A helical tryptophan, flanked by a second tryptophan and by charged side chains, is the landmark of this site on a bacterial type-4 uracil-DNA glycosylase. All structures and outcomes here are a model's predictions, and none comes from an experiment.

Target: MDELERLASQKPQALSDLSENQVFGEGNPNADLMLIGEGPGQEEDQSGRPFVGRAGQLLDKIISSVGITRDDIYITNIVKFRPPKNRNPKPAEIAASTPVLMEQINLIQPQVIATLGNVPTRYFLQTLDGITKTHGKWYSWNQIPIFPLFHPAYLLRNPSRDQGGPKWQMWEDMKALKKHLDTLGPKSLEDAL

Starting binder, a 63-residue minibinder: MSKDKKFLDNDDRLTEEEYEEIKKAMEELEKLIEKAKKEGNKKEQKKYQKQLEFYEFLLFLNQ

The two are predicted to dock like this:
Amino acid sequence: MDELERLASQKPQALSDLSENQVFGEGNPNADLMLIGEGPGQEEDQSGRPFVGRAGQLLDKIISSVGITRDDIYITNIVKFRPPKNRNPKPAEIAASTPVLMEQINLIQPQVIATLGNVPTRYFLQTLDGITKTHGKWYSWNQIPIFPLFHPAYLLRNPSRDQGGPKWQMWEDMKALKKHLDTLGPKSLEDAL
Amino acid sequence: MSKDKKFLDNDDRLTEEEYEEIKKAMEELEKLIEKAKKEGNKKEQKKYQKQLEFYEFLLFLNQ
């Protein structure tokens, strides 16, 4: 993992428009669950850590509500460098970021990937459907279960506390995710023997 | 994330009044749960219990 982080700090030319500050990812390199977002914002760019701004702090509370901590998971983004003015990453920038992301997944061997928001969801599902249609449903990518979640920034923009609102939906989705995680056995077949 | 997050920087924190309203609603739900148990109304019991758990989640997010 550390060697991959050092190699990935050398940005390919397709990422030349992005920040020089890498936000590689962090957490348990043997995690059952990977959380994958879009890319770094301002606070993430300044700190070198994923999801440390207001949305990231809300995410910490959300995962803690079902008994999950950052030490239990691995968290990263599709792109590892902040786009200027927080624009969405371009298709070429996403493509150039794919080799590092695939190596992270190969090294971690997660049993579940949860995507945070439209960009990573569309990346793994190869669909035009947005998060409002896909959240809280199980999909598959490369034999890994994919569970799309609202990005925590969406909850900040949509602060309703009503039943059926975004927070209610995220609460339901997190319980379903945790229920699934609680059913998991060892990552390797021989551990069951 | 875009600049829209900064311009839509609504305070997600509960006001003192909102916090107290949620706490009062939780107390009322506890009474409704006990009444539903006494009457054997499992559907209403599950409904009120689920709403109570969601209010607990909302208070937890506000810590």

That tryptophan is target W171. The binder's second helix lies against it and against the target helix bearing K61, S64 and S65, while its N-terminal loop reaches target R54, L156 and K167. Each mutant is made from the current lead, initially the starting binder, and compared with it. Substitutions always refer to the binder.

## Mutant 1

K5D/E18Y/F60L/L61M is far less likely to bind, by the model, which cannot place it with confidence. Binder E18 loses the charge that pairs with target R161. Binder F60, lying over target K61, S64 and S65, loses its ring, and binder L61, set against target L58, K61 and I62, becomes more flexible. Any of these could contribute; binder K5 has no regular contact to lose.

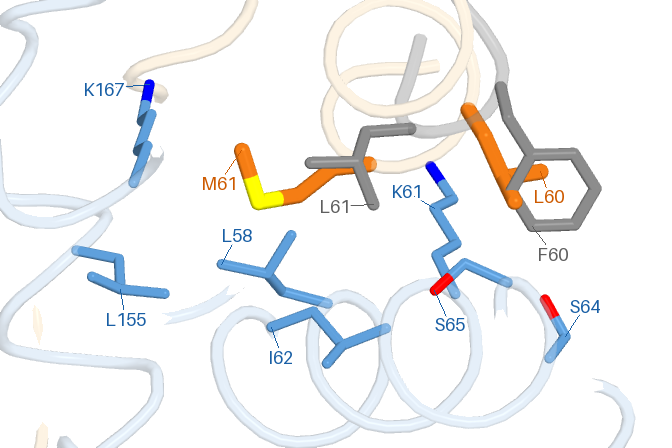
L61M and F60L near target L58, K61, I62, S64 and S65, with old side chains gray, new ones orange and target residues blue. Here and below, any dashes link polar atoms that lie close in one sampled model; the text follows the consensus of the predictions, so the two can differ.

## Mutant 2

With A25M/F60Y, predicted binding is improved, and this becomes the current lead. Binder Y60 keeps a ring against target S64 and S65 and adds a hydrogen bond to S64, though the contact with target K61 goes. A hydroxyl-bearing ring suits a serine patch and is the likelier cause, since position 25, in the first helix, stays off the target.

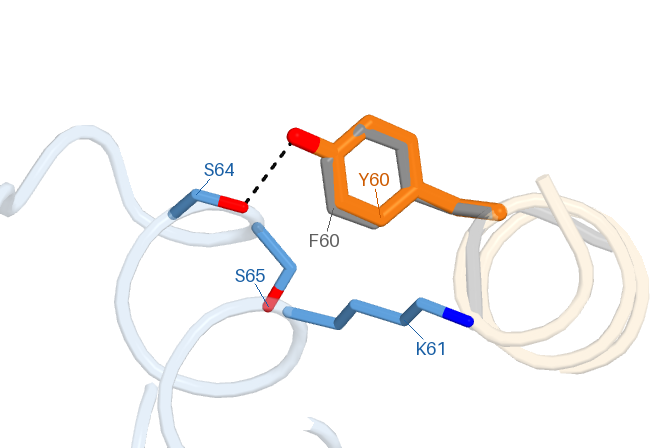
F60Y beside target K61, S64 and S65.

## Mutant 3

L61D/Q63Y ranks far worse and has no reliable placement. Aspartate puts a charge where leucine meets the nonpolar target L58 and I62, which is probably costly. Binder Q63 hydrogen-bonds to target K61 through backbone, so the effect of tyrosine there is harder to judge.

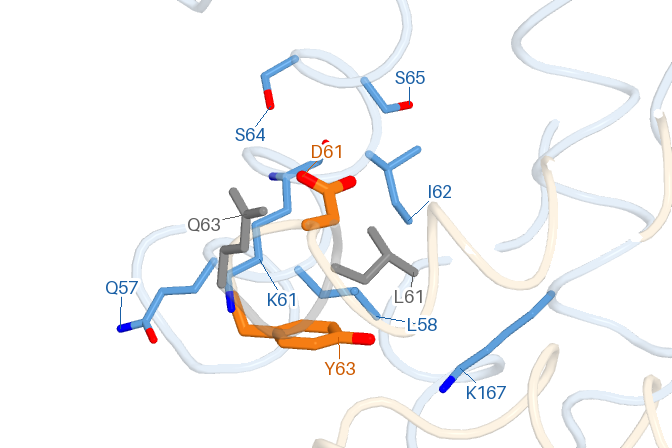
L61D and Q63Y on the earlier design's pose, near target L58, K61 and I62.

## Mutant 4

E18K/E53D/F57L/L58F is predicted to destabilize the complex severely, leaving its geometry uncertain. Lysine at 18 faces target R161 with a like charge in place of a salt bridge. Binder E53 and F57, both touching target W171, shrink, while binder L58 grows beside target R161 and K167. Repulsion and altered packing are both plausible causes.

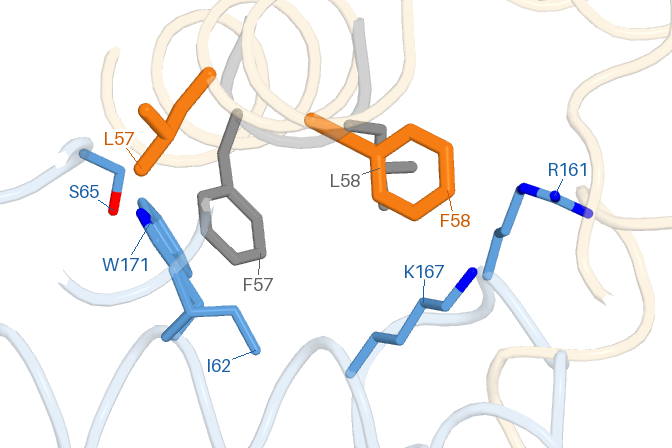
F57L and L58F on the earlier design's pose, near target S65, R161, K167 and W171.

## Mutant 5

D12R/E53R sharply reduces predicted binding, and no trustworthy arrangement emerges. In the lead, binder D12 touches target L156 and pairs with K167, while binder E53 rests on target W171. The new arginines may be too bulky or too positive for a surface already carrying R161 and K167.

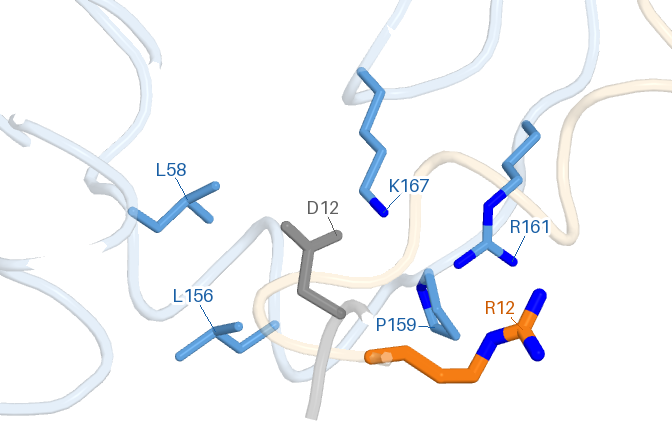
D12R on the earlier design's pose, near target L156, R161 and K167.

## Mutant 6

F57I/Y60Q ranks far below the lead, without a dependable docking position. The aromatic ring against target S65 and W171 is gone, as is the one against S64 and S65. Isoleucine is nonpolar and glutamine can hydrogen-bond, but neither offers the broad, flat face these patches may need.

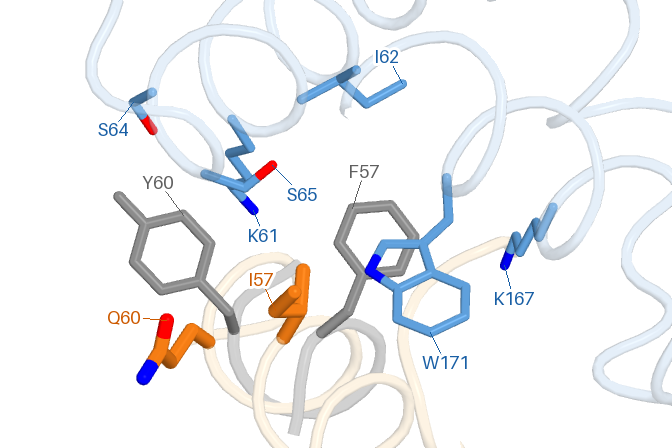
F57I and Y60Q on the earlier design's pose, near target S64, S65 and W171.

## Mutant 7

D12S/R13K/K50R/E53Q is less likely to bind, by the model. Arginine at 50 keeps target W171 but loses lysine's contact with W168 and salt bridge to E172. Serine at 12 gives up target L156 and K167 and only grazes target L58. Binder K13 brushes target R161, and binder Q53 still rests on W171. The combined losses at 12 and 50 may account for the drop.

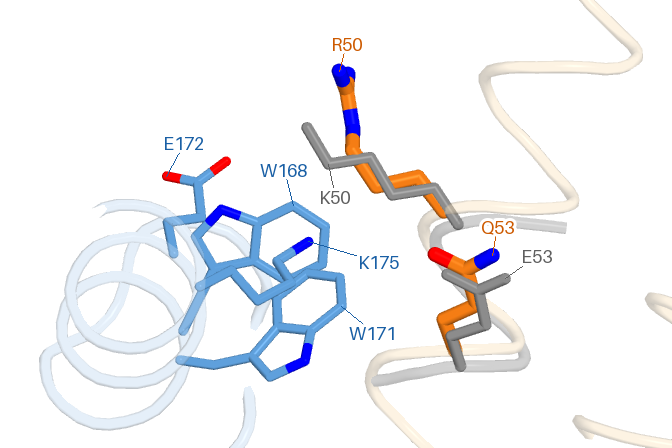
K50R and E53Q beside target W168, W171 and E172.

## Mutant 8

D12G/F57W is predicted to stabilize the complex and takes over as the current lead. Binder W57 keeps target W171, extends to I62 and K167, and hydrogen-bonds to S65. An indole suits this mixed patch, offering a large nonpolar face and an NH donor. Binder G12 only skims target L156, so the salt bridge to K167 is evidently dispensable here, and binder F7 now meets target P159. Tryptophan looks the main contributor, but glycine may also help the loop settle.

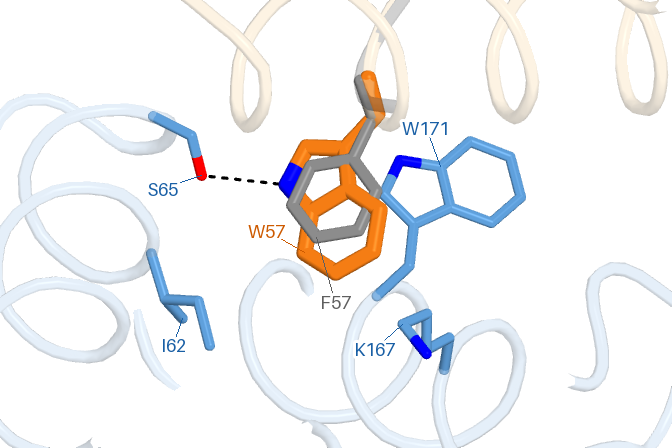
F57W among target I62, S65, K167 and W171.

## Mutant 9

D11N/E34A leaves predicted binding essentially unchanged, so the lead stays. Asparagine at 11 grazes target R54 and L156 just as aspartate does, and position 34 is away from the interface. Binder F7 leaves target P159 at no apparent cost.

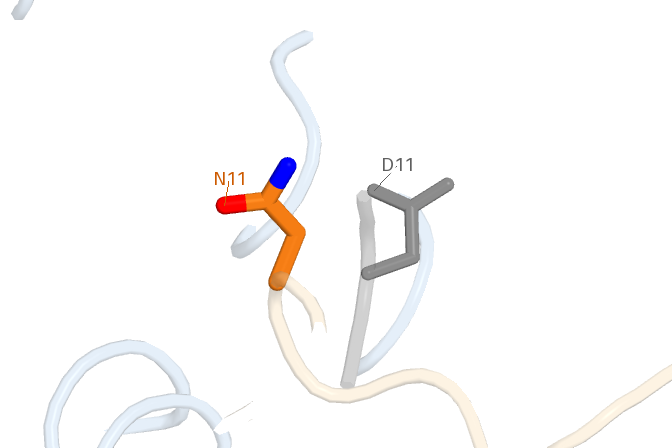
D11N, with the old binder laid onto the new pose and no target residue close enough to draw.

## Mutant 10

K5Q/Y60L ranks worse. Leucine at 60 retains target S65 but loses both the packing and the hydrogen bond with S64. Binder F7 again leaves target P159, and position 5 makes no lasting contact either way. The loss of the tyrosine is the most likely cause.

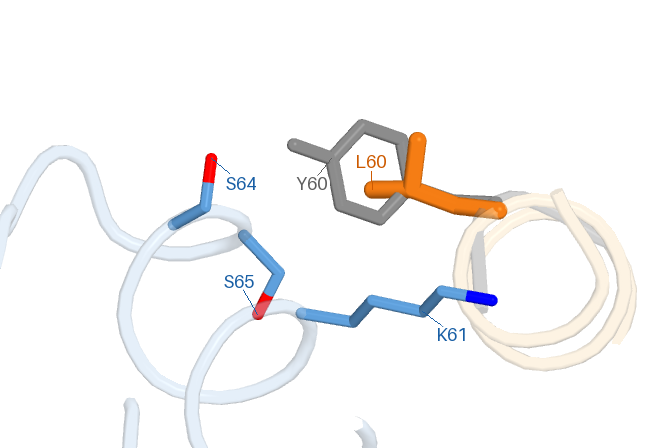
Y60L beside target K61, S64 and S65.

## Mutant 11

For K6Q/L61Q, predicted binding is greatly reduced, and the model settles on no clear complex. Binder K6 has no consistent contact, which points to position 61. Glutamine is close to leucine in size but brings a polar amide against target I62 and K61, suggesting that the spot needs hydrocarbon.

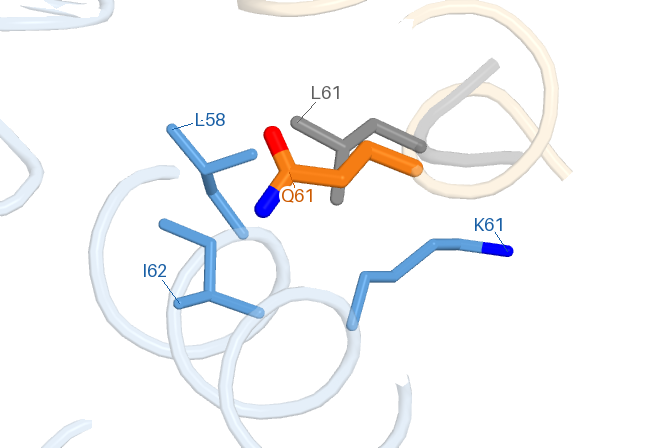
L61Q on the earlier design's pose, near target L58, K61 and I62.

## Mutant 12

M1S/D11N ranks about level with the lead and is not kept. Binder N11 now rests against target R54, where aspartate only brushes R54 and L156, and the first residue stays clear of the target. The closer contact brings no evident gain.

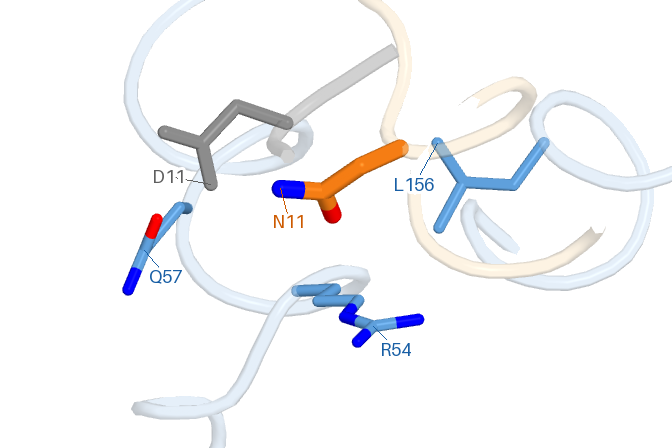
D11N near target R54, Q57 and L156.

## Mutant 13

M1S/F7R/D11N/K50E is about as likely to bind as the lead, by the model, and is not carried forward. Glutamate at 50 still lies on target W168 and W171, but faces E172 with a like charge instead of a salt bridge. Binder R7 loses target P159, while binder N11 gains a backbone hydrogen bond to target R54. Packing on the tryptophans may matter more than charge at 50, although gains and losses could be cancelling.

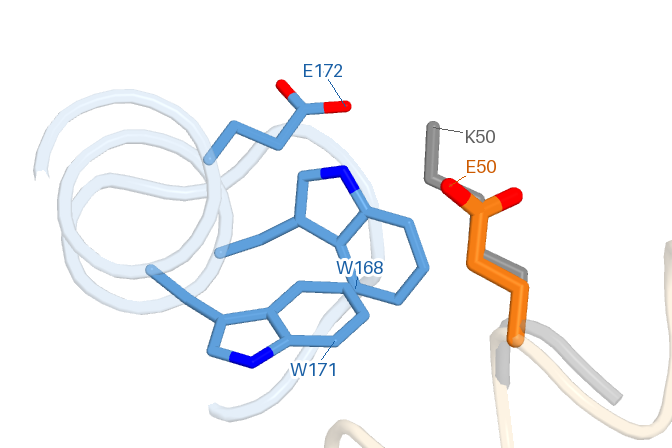
K50E beside target W168, W171 and E172.

## Mutant 14

M25F/L61Y is predicted to destabilize the complex greatly, and its placement becomes unreliable. Tyrosine is probably too large or too polar for leucine's place against target K61 and I62. Binder M25 does not engage the target, but phenylalanine there could disturb the binder's own fold.

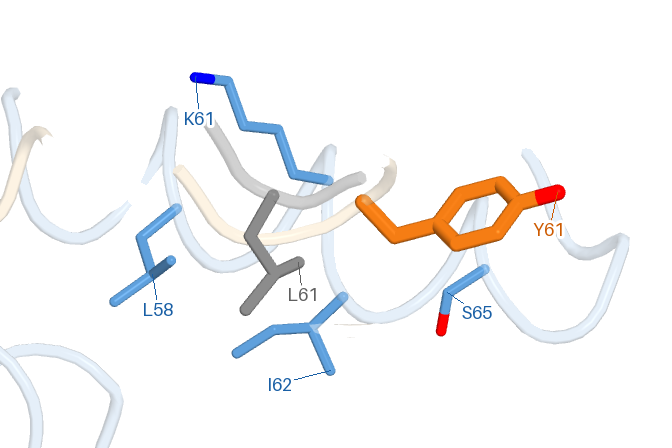
L61Y near target L58, K61, I62 and S65.

## Mutant 15

L8K/N10P/D11N/R13F ranks better and becomes the current lead. Binder R13 has no stable contact, whereas F13 sits against target L58, L156 and K167, whose leucines and lysine stem suit a nonpolar ring. Binder G12 gains a backbone hydrogen bond to target R54, and binder E18 packs against R161. Binder P10 and N11 only skim target R54 and Q57, respectively, and positions 7 and 8 let go of target P159 and R157. Phenylalanine is the likeliest source of the gain, though proline may help shape the loop.

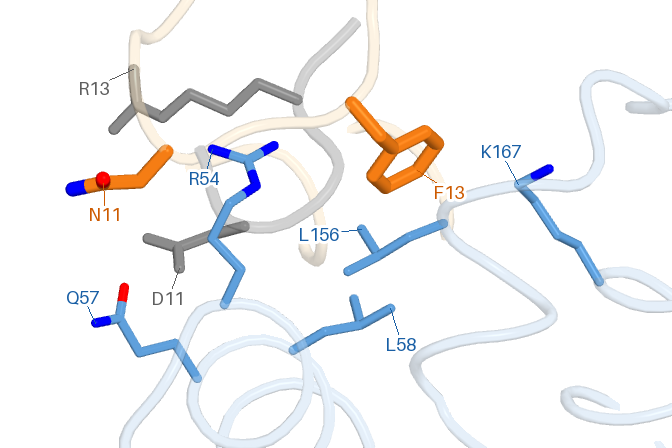
R13F and D11N near target R54, Q57, L58, L156 and K167.

## Mutant 16

E53K/L61M reduces predicted binding. Binder K53 still touches target W171, and binder M61 still meets target L58, K61 and I62. Elsewhere, binder W57 loses target M170 and binder N11 moves closer to target Q57. These small shifts do not clearly explain the result.

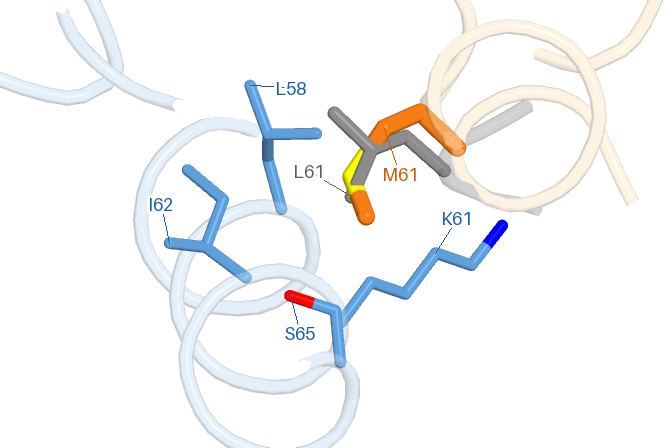
L61M beside target L58, K61, I62 and S65.

## What the target wants

The best design overall is mutant 15, which ranks far better than the start and has a confidently predicted interface. It carries L8K/N10P/D11N/D12G/R13F/A25M/F57W/F60Y.

Final binder: MSKDKKFKDPNGFLTEEEYEEIKKMMEELEKLIEKAKKEGNKKEQKKYQKQLEFYEWLLYLNQ

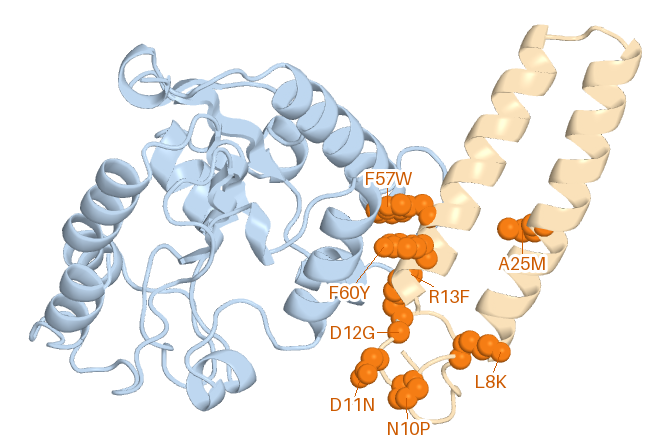
The final complex, with the target pale blue, the binder pale orange and side chains that differ from the start as orange spheres.

The predictions favor aromatic side chains matched to their surroundings: tryptophan at binder 57, spanning target K167, M170 and W171 and hydrogen-bonding to S65; tyrosine at 60, hydrogen-bonding to target S64; and phenylalanine at 13, against target L58, L156 and K167. At binder 61 they favor leucine, against target L58, K61 and I62. Every mutant replacing it ranks lower, though each also carries another substitution.

Binder F54, never varied, covers target R161, K167, W168 and W171, supported by binder K50, E53 and L58. Acidic residues at binder 18 and 21 pair with target R161, and the backbone of binder G12 holds target R54. The salt bridges at binder 12 and 50 appear less important, and positions 1, 7 and 11 look tolerant.

The predictions argue against polar, charged or bulky residues at 61 and against removing the rings at 57 and 60. On weaker evidence, they also discourage giving up the glutamates at 18 and 53.